Redesigning an antibody Fv against a Pantoea racemase family protein

The target was an aspartate/glutamate racemase family protein from Pantoea: MHIISLPTPFWPGKKNDDSAMIAALQQGIAELVKARVSLITIPCNLAHCYFTEMKAASCGIPLLHIADSALESLPPEATRIAVLATEPTLEAGFYQAQIKASDREIIDSQRLREMTTLLIGRVKTKGFHDPDVQAEWQNLVAEVETHQAEALLIACTDLSPLINGNSYRFAIVDTAASLSRATIKNYKLLSGKTTSDINNTD

The starting Fv, numbered sequentially along its heavy chain (HC) and light chain (LC), was: VH: EVQLVESGGGLVQPGGSLRLSCAASGYTYTTYFAHWVRQAPGKGLEWIGGIRPSNGRTIFSPKFKGRFTISADTSKNTAYLQMNSLRAEDTAVYYCARDSPDSLRDYWGQGTLVTVSS VL: DIQMTQSPSSLSASVGDRVTITCRASSSYDNNNVHWYQQKPGKAPKLLIYSANKLESGVPSRFSGSRSGTDFTLTISSLQPEDFATYYCQQHLQKLTFGQGTKVEIK

Structure prediction before any mutation:
Amino acid sequence: MHIISLPTPFWPGKKNDDSAMIAALQQGIAELVKARVSLITIPCNLAHCYFTEMKAASCGIPLLHIADSALESLPPEATRIAVLATEPTLEAGFYQAQIKASDREIIDSQRLREMTTLLIGRVKTKGFHDPDVQAEWQNLVAEVETHQAEALLIACTDLSPLINGNSYRFAIVDTAASLSRATIKNYKLLSGKTTSDINNTD
Amino acid sequence: EVQLVESGGGLVQPGGSLRLSCAASGYTYTTYFAHWVRQAPGKGLEWIGGIRPSNGRTIFSPKFKGRFTISADTSKNTAYLQMNSLRAEDTAVYYCARDSPDSLRDYWGQGTLVTVSS
Amino acid sequence: DIQMTQSPSSLSASVGDRVTITCRASSSYDNNNVHWYQQKPGKAPKLLIYSANKLESGVPSRFSGSRSGTDFTLTISSLQPEDFATYYCQQHLQKLTFGQGTKVEIK
């Protein structure tokens, strides 16, 4: 397994540099292509804003999309899906498109976006054990419930620890976890080939 | 205190219909599901389906879809189970259950007996 | 749809014995929504354990629950006479999915 770590940071209130992000992602994928990997996965939702550029760089090597594995993991009967992600991820539109293509509705409100962005920043500065962070998480889940969500996608790794083995009135799917499961499944199907990830740490 | 009271059970002949009611008191939430669960004599618990009263969305076990219908009247804080074309195997105690928003636990009624017999 | 496979279907044990009941979910999600219920004859089910391992208020500490992947376990550390009952696991999402039950008989 070949792992490449790229510096692709997200900070609330800061604009992404698209050409720098694309160049870094394409360079990392080119290194994996040279290594003759049989599968490429990228466990970062933000990087998927550039999925077309990443796929072009993969040179025919399979590239899994994080949203595909997330939707495969949803309860089949769930039709109202909330997504907690960074603003740039939601603005990219790939969750909206895939949820609609599966005959489902996305729950995406300005209030949910604002609460999510604030909480991501607080997790980064205070950590997920902080009592105020925990209270803000509970308020965010309550807001999701008022929208009558039937499942919740956690599409930001800063939020993943807040799930914390608790019960919720809907299924929660951590999109990084569902991608990891899909990676293992696809590697076994390709039998004998090297599995590779681009890890976007920030 | 939350109380759920089922009513409408009784003896009915095969092919008949019954409408069960579940009236709630001390429970004011309409955005959580109200469920129907049954238990045949000597058998386990079997989920039938549920309704979210605020928007009328229903969900069903595949076994019961098309045979039974579920409705709610929020002004009466009551959920209903309409059962048609009843058969002997529908003989059971029918429970209602409601989600609790503060502890993720369900509130349960005491059940109402439905007997389908000639 | 999710299935909950519960075992054993029945067991006999003496007062003071340690009793273990298991459920396997056909699928799992990244949150815990499996609960354990106790039911005595003629009564509605009573919640014992919620979120796989959390003890409901008023339930004796001899009851405990655990999760490993899709496998869920209810344990009674020292069986008491009042614990003879049928026990059910349940996955509580939008749908309610019950295990088939385990009857615990006091020897």

All structures and binding changes here came from computer predictions, and none was measured in the lab.

We first examined HC Tyr32→Gly, and the result was a predicted gain in binding over the starting design. The tyrosine, in CDR-H1, had rested against target Arg169, while glycine made no lasting contact. Losing a contact can help, perhaps here by relieving crowding near the arginine. This variant became the parent.

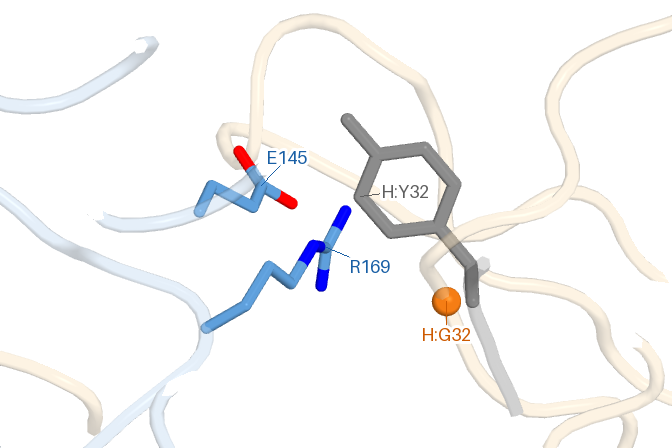
HC Tyr32→Gly near target Glu145 and Arg169, with the old side chain gray, the new one orange and target residues blue. Throughout, dashed lines are the polar contacts of just the one model drawn; a bond that most other predictions lack is treated as absent in the text.

With HC Thr31→Ile, HC Asp106→Tyr and LC Gln94→Phe, predicted binding was enhanced. HC Ile31 settled against target Glu145, which threonine had only grazed, and HC position 106 had no steady contact either way. In CDR-L3, the phenylalanine kept glutamine's contact with target Glu150 and also reached Pro75, Glu77 and Ala78. A ring plausibly suits these nonpolar side chains and glutamate stems, though its share of the gain was not isolated. All three replacements were carried forward.

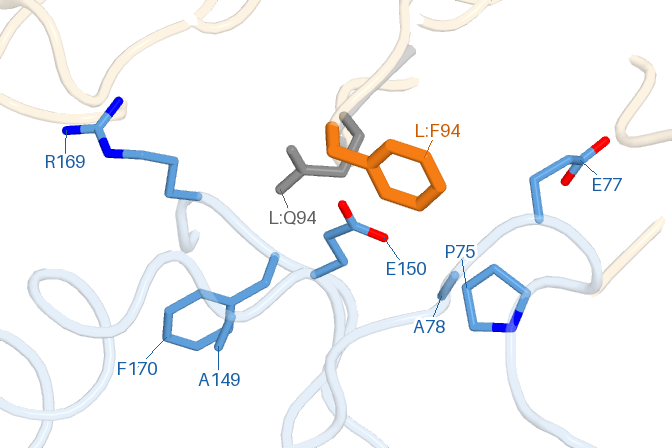
LC Gln94→Phe with target Pro75, Glu77, Ala78 and Glu150.

Next came HC Pro101→Leu and LC Ser28→Tyr, and modelled binding held steady versus the parent. The leucine, in CDR-H3, retained proline's backbone hydrogen bond to target Arg169, and the tyrosine leaned on target Arg181, which serine had hardly reached. The added contact brought no net benefit, and the parent stayed.

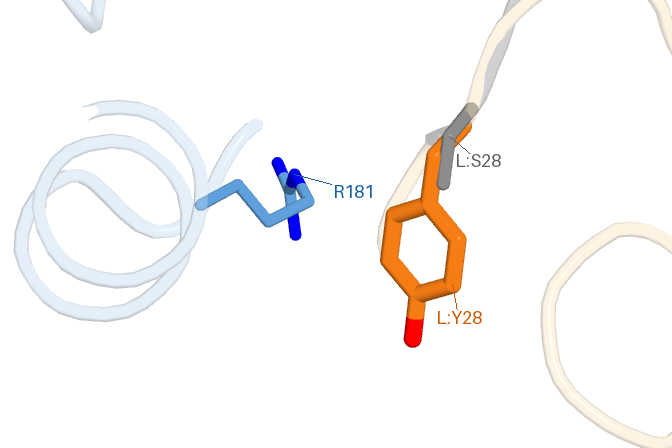
LC Ser28→Tyr with target Arg181.

After HC Leu104→Pro and HC Arg105→Ser, predicted binding improved. Proline lay against target Ser167 as leucine had, and HC position 105 still had no steady partner. Around them, the HC Ser103 backbone gained a hydrogen bond to target Arg169, LC His92 met the same arginine, and LC Ser51 bonded to target Ser167, although HC Arg52 lost its salt bridge to target Glu150. The pair may have helped by reshaping CDR-H3, and this became the new parent.

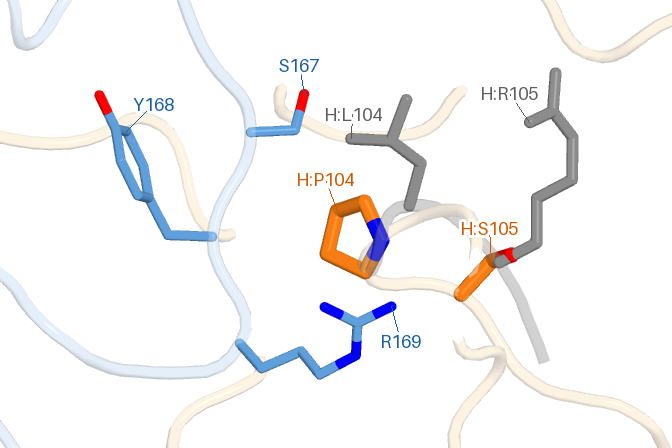
HC Leu104→Pro and HC Arg105→Ser with target Ser167, Tyr168 and Arg169.

We then examined LC Lys54→Asn, LC His92→Lys and LC Lys95→Asn, and the result was a large predicted loss. In the parent, LC Lys54 had skimmed target Ser167, LC His92 had touched target Arg169, and LC Lys95 had formed a salt bridge with target Glu77. The variant could not be placed reliably, so we can only suspect the removal of that bridge and the new positive charge near the arginine. The parent was kept.

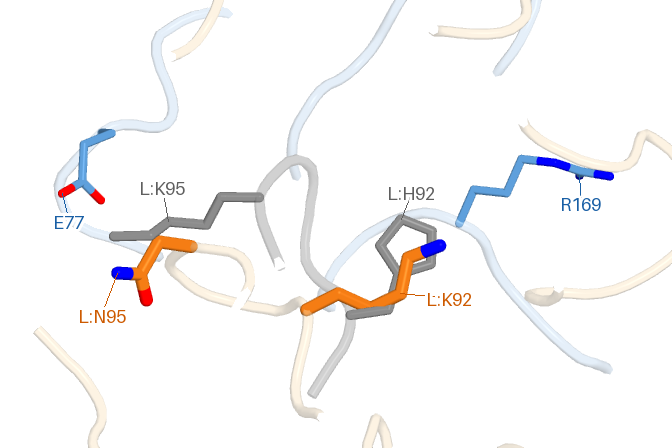
LC His92→Lys and LC Lys95→Asn with target Glu77 and Arg169, the variant laid onto the parent's pose.

With HC Asn55→Thr, LC Asn31→Val and LC Lys54→Ser, modelled binding was greatly diminished. HC Asn55 had hydrogen-bonded to target Gln148, which threonine only brushed. LC Asn31, in CDR-L1, had bonded to the backbone of target Phe170 and Ile172; valine still touched target Tyr168 and Ile172, but its side chain cannot make such bonds. LC position 54 lost only a marginal contact. The missing hydrogen bonds were the likelier cost, and the set was dropped.

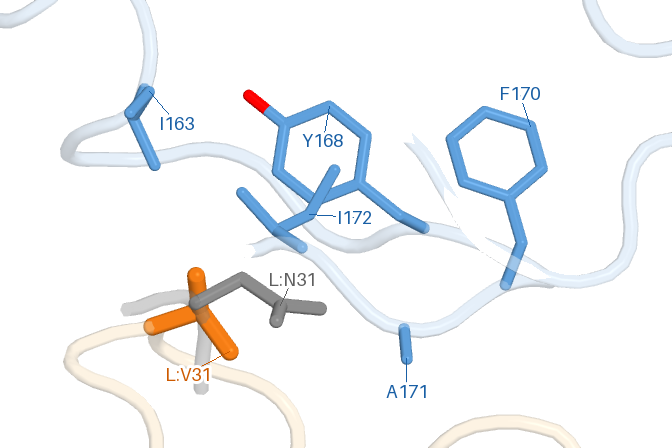
LC Asn31→Val with target Tyr168, Phe170, Ala171 and Ile172.

The next step was HC Arg57→Glu alone, and predicted binding deteriorated sharply versus the parent. This CDR-H2 arginine had made a salt bridge with target Glu150 and a hydrogen bond to the backbone of Glu77. Glutamate found target Arg80 instead, but sat near the like charge of Glu150, and neighbouring contacts with target Gln148 disappeared. This acidic patch appeared to want a positive partner, and the arginine stayed.

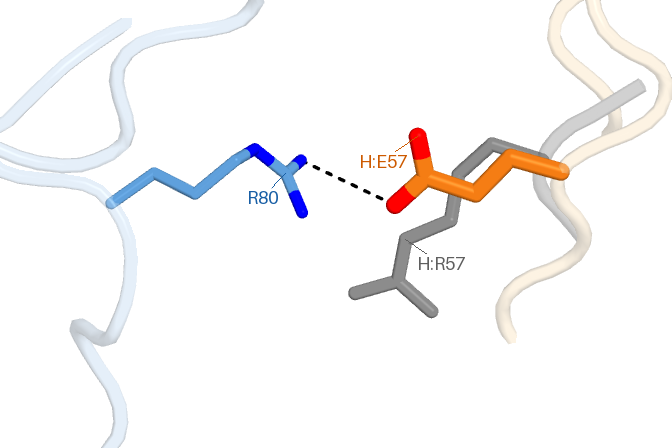
HC Arg57→Glu with target Arg80, the old binder laid onto the new pose.

After HC Ser103→Tyr, LC Asp30→Glu and LC Lys95→Arg, expected binding fell steeply. HC Tyr103 kept the backbone bond to target Arg169, and LC Arg95 kept the salt bridge to target Glu77. LC Glu30 still paired with target Arg181, but lost aspartate's hydrogen bonds to the backbone of Ile172 and Asp174. One extra methylene may have spoiled the fit along this target strand, although the other replacements could have contributed. None was retained.

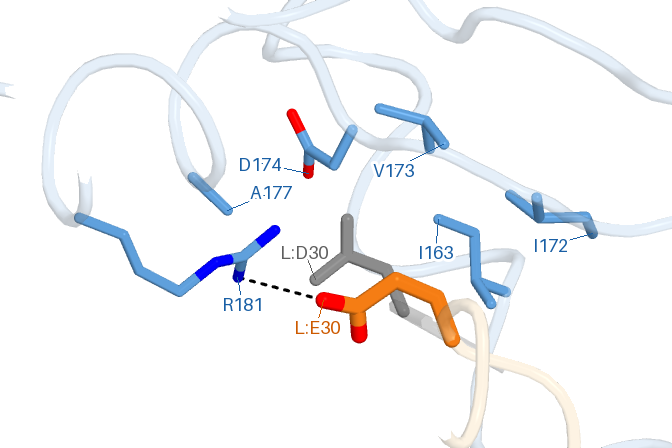
LC Asp30→Glu with target Ile172, Val173, Asp174 and Arg181.

For LC Asn31→Asp with LC Ser51→Asn, the prediction was a large loss relative to the parent. LC Asn51 preserved the hydrogen bond to target Ser167, but LC Asp31 lost the asparagine's whole hold on target Tyr168 and Phe170 through Ile172. Aspartate, like valine, has no amide to donate to a backbone carbonyl, which could explain both results at this position. The parent stood.

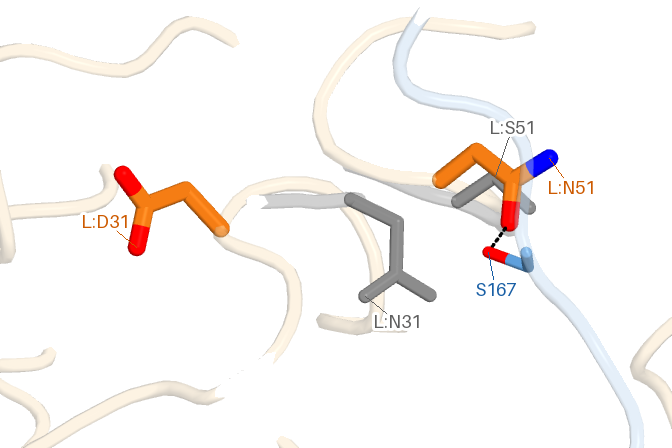
LC Asn31→Asp and LC Ser51→Asn with target Ser167, the old binder laid onto the new pose.

With HC Pro101→Trp, LC Ser51→Tyr and LC Leu93→Trp, computed binding was much diminished. HC Trp101 lost the backbone bond to target Arg169, while LC Tyr51 still bonded to target Ser167. LC Trp93 kept leucine's contact with target Ala171 but exchanged Pro75 for Phe170. So much added bulk may have disturbed a close fit, and these replacements were discarded.

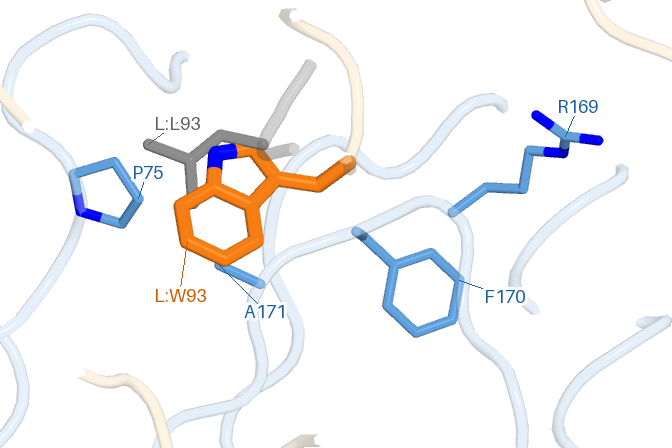
LC Leu93→Trp with target Pro75, Arg169, Phe170 and Ala171.

Then came HC Tyr29→Phe, HC Ile31→Leu and HC Ser103→Thr, and predicted binding deteriorated severely. HC Tyr29 had touched and hydrogen-bonded to target Arg169; phenylalanine, lacking the hydroxyl, did neither. HC Leu31 lost the contact isoleucine had in this parent with target Gln148, and HC Thr103 lost the backbone bond to target Arg169. These conservative changes seemed together to loosen the hold on that arginine, and the parent remained.

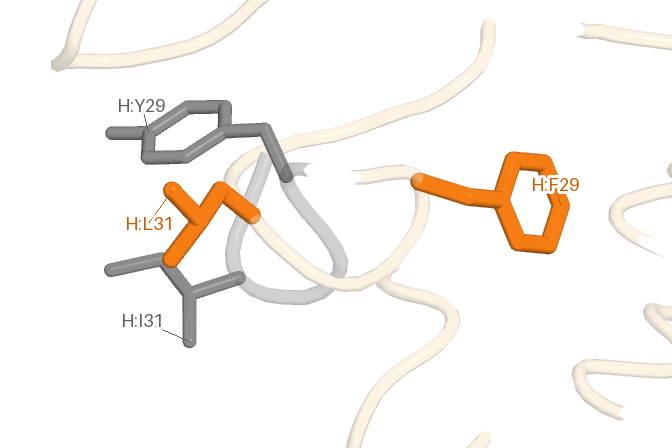
HC Ile31→Leu and HC Tyr29→Phe, the old binder laid onto the new pose, with no target residue near enough to draw.

After HC Pro101→Tyr on its own, modelled binding declined. The backbone hydrogen bond to target Arg169 gave way to a glancing contact, and LC Asn31 lost its bond to target Ile172. Since leucine had kept the Arg169 bond and tryptophan had not, the difficulty was probably aromatic bulk rather than a strict need for proline. The proline stayed.

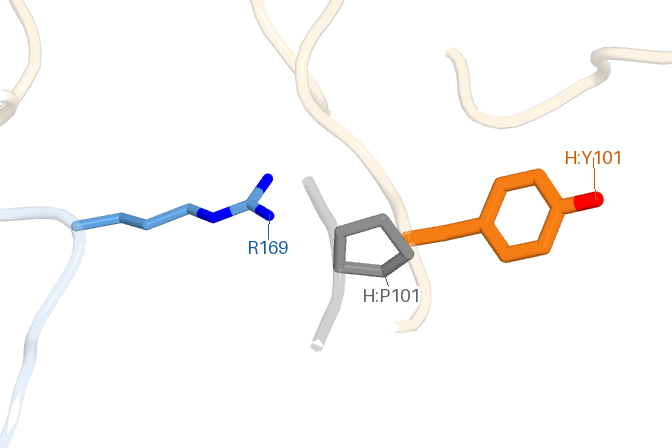
HC Pro101→Tyr with target Arg169.

We examined HC Arg52→Tyr, LC Asp30→Val and LC Phe94→Tyr, and the result was a large predicted loss. In the parent, HC Arg52 had lain against target Gln148, LC Asp30 had engaged target Ile172 through Asp174 and Arg181, and LC Phe94 had covered target Glu77, Ala78 and Glu150. Valine cannot supply aspartate's salt bridge or side-chain hydrogen bonds, but no trustworthy arrangement emerged to locate the cause. The parent was unchanged.

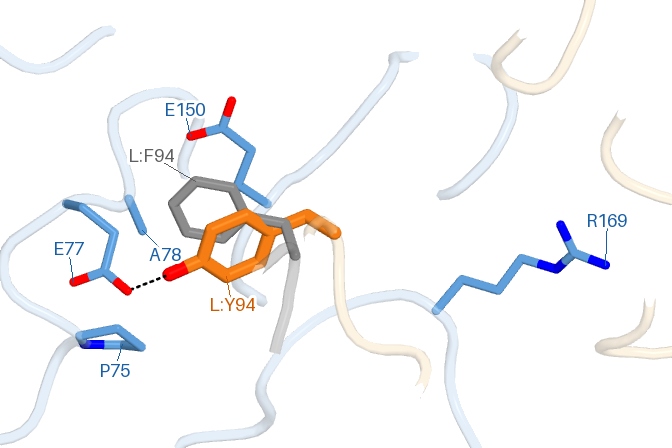
LC Phe94→Tyr with target Pro75, Glu77, Ala78, Glu150 and Arg169.

With HC Ile31→Phe, HC Pro104→Ile and LC Phe94→Gln, expected binding was greatly diminished. The original side chains had met target Gln148, Ser167 and the patch around Ala78, respectively. All three positions had changed during earlier gains, but the variant's placement was too uncertain to show which mattered. It was not kept.

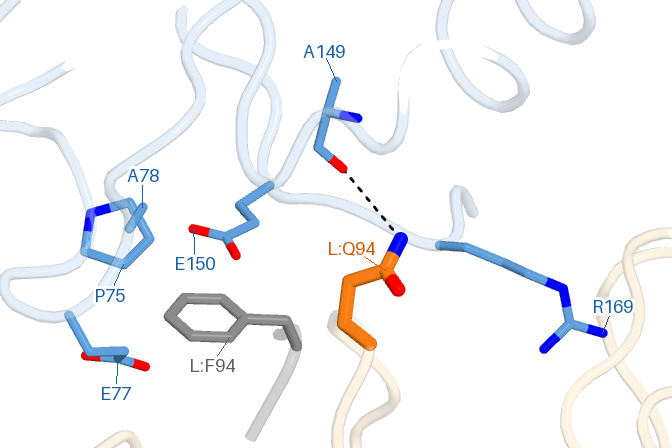
LC Phe94→Gln with target Pro75, Glu77, Ala78, Glu150 and Arg169.

The best design was therefore the one from the fourth step, carrying HC Thr31→Ile, HC Tyr32→Gly, HC Leu104→Pro, HC Arg105→Ser, HC Asp106→Tyr and LC Gln94→Phe. It had a confidently modelled interface and was predicted to bind far better than the start.

Its sequence was: VH: EVQLVESGGGLVQPGGSLRLSCAASGYTYTIGFAHWVRQAPGKGLEWIGGIRPSNGRTIFSPKFKGRFTISADTSKNTAYLQMNSLRAEDTAVYYCARDSPDSPSYYWGQGTLVTVSS VL: DIQMTQSPSSLSASVGDRVTITCRASSSYDNNNVHWYQQKPGKAPKLLIYSANKLESGVPSRFSGSRSGTDFTLTISSLQPEDFATYYCQQHLFKLTFGQGTKVEIK

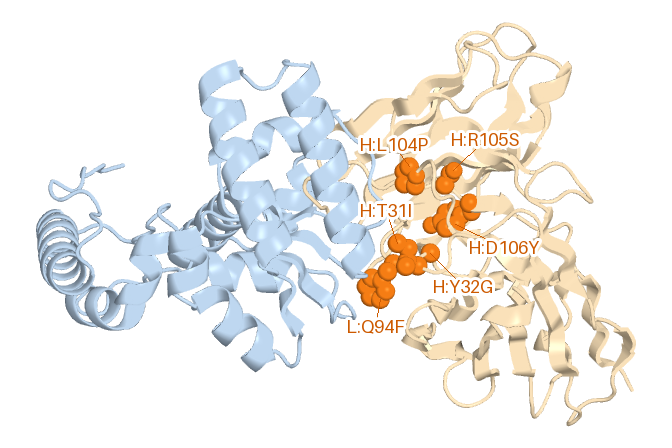
The whole final complex, target pale blue and binder pale orange, with side chains that differ from the start as orange spheres.

So what did this target want? Around target Arg169, the predictions favored hydrogen bonds from HC Tyr29 and the backbone of HC Ser100, HC Pro101 and HC Ser103, with glycine at HC 32 and proline and serine at HC 104 and 105. Along target Phe170 through Asp174, they favored short polar side chains: an amide at LC 31, and an aspartate at LC 30 that also paired with target Arg181. Target Glu150 and Glu77 suited the positive charges of HC Arg57 and LC Lys95, with nonpolar cover nearby from LC Leu93 and LC Phe94, while target Gln148 took hydrogen bonds from HC Ser54 and HC Asn55.

The clearest things to avoid, each tested alone, were glutamate at HC 57 and tyrosine at HC 32 or 101. More tentatively, since the evidence came from combined replacements, the predictions disfavored even conservative changes that cost hydrogen bonds to Arg169 or to the target's exposed backbone.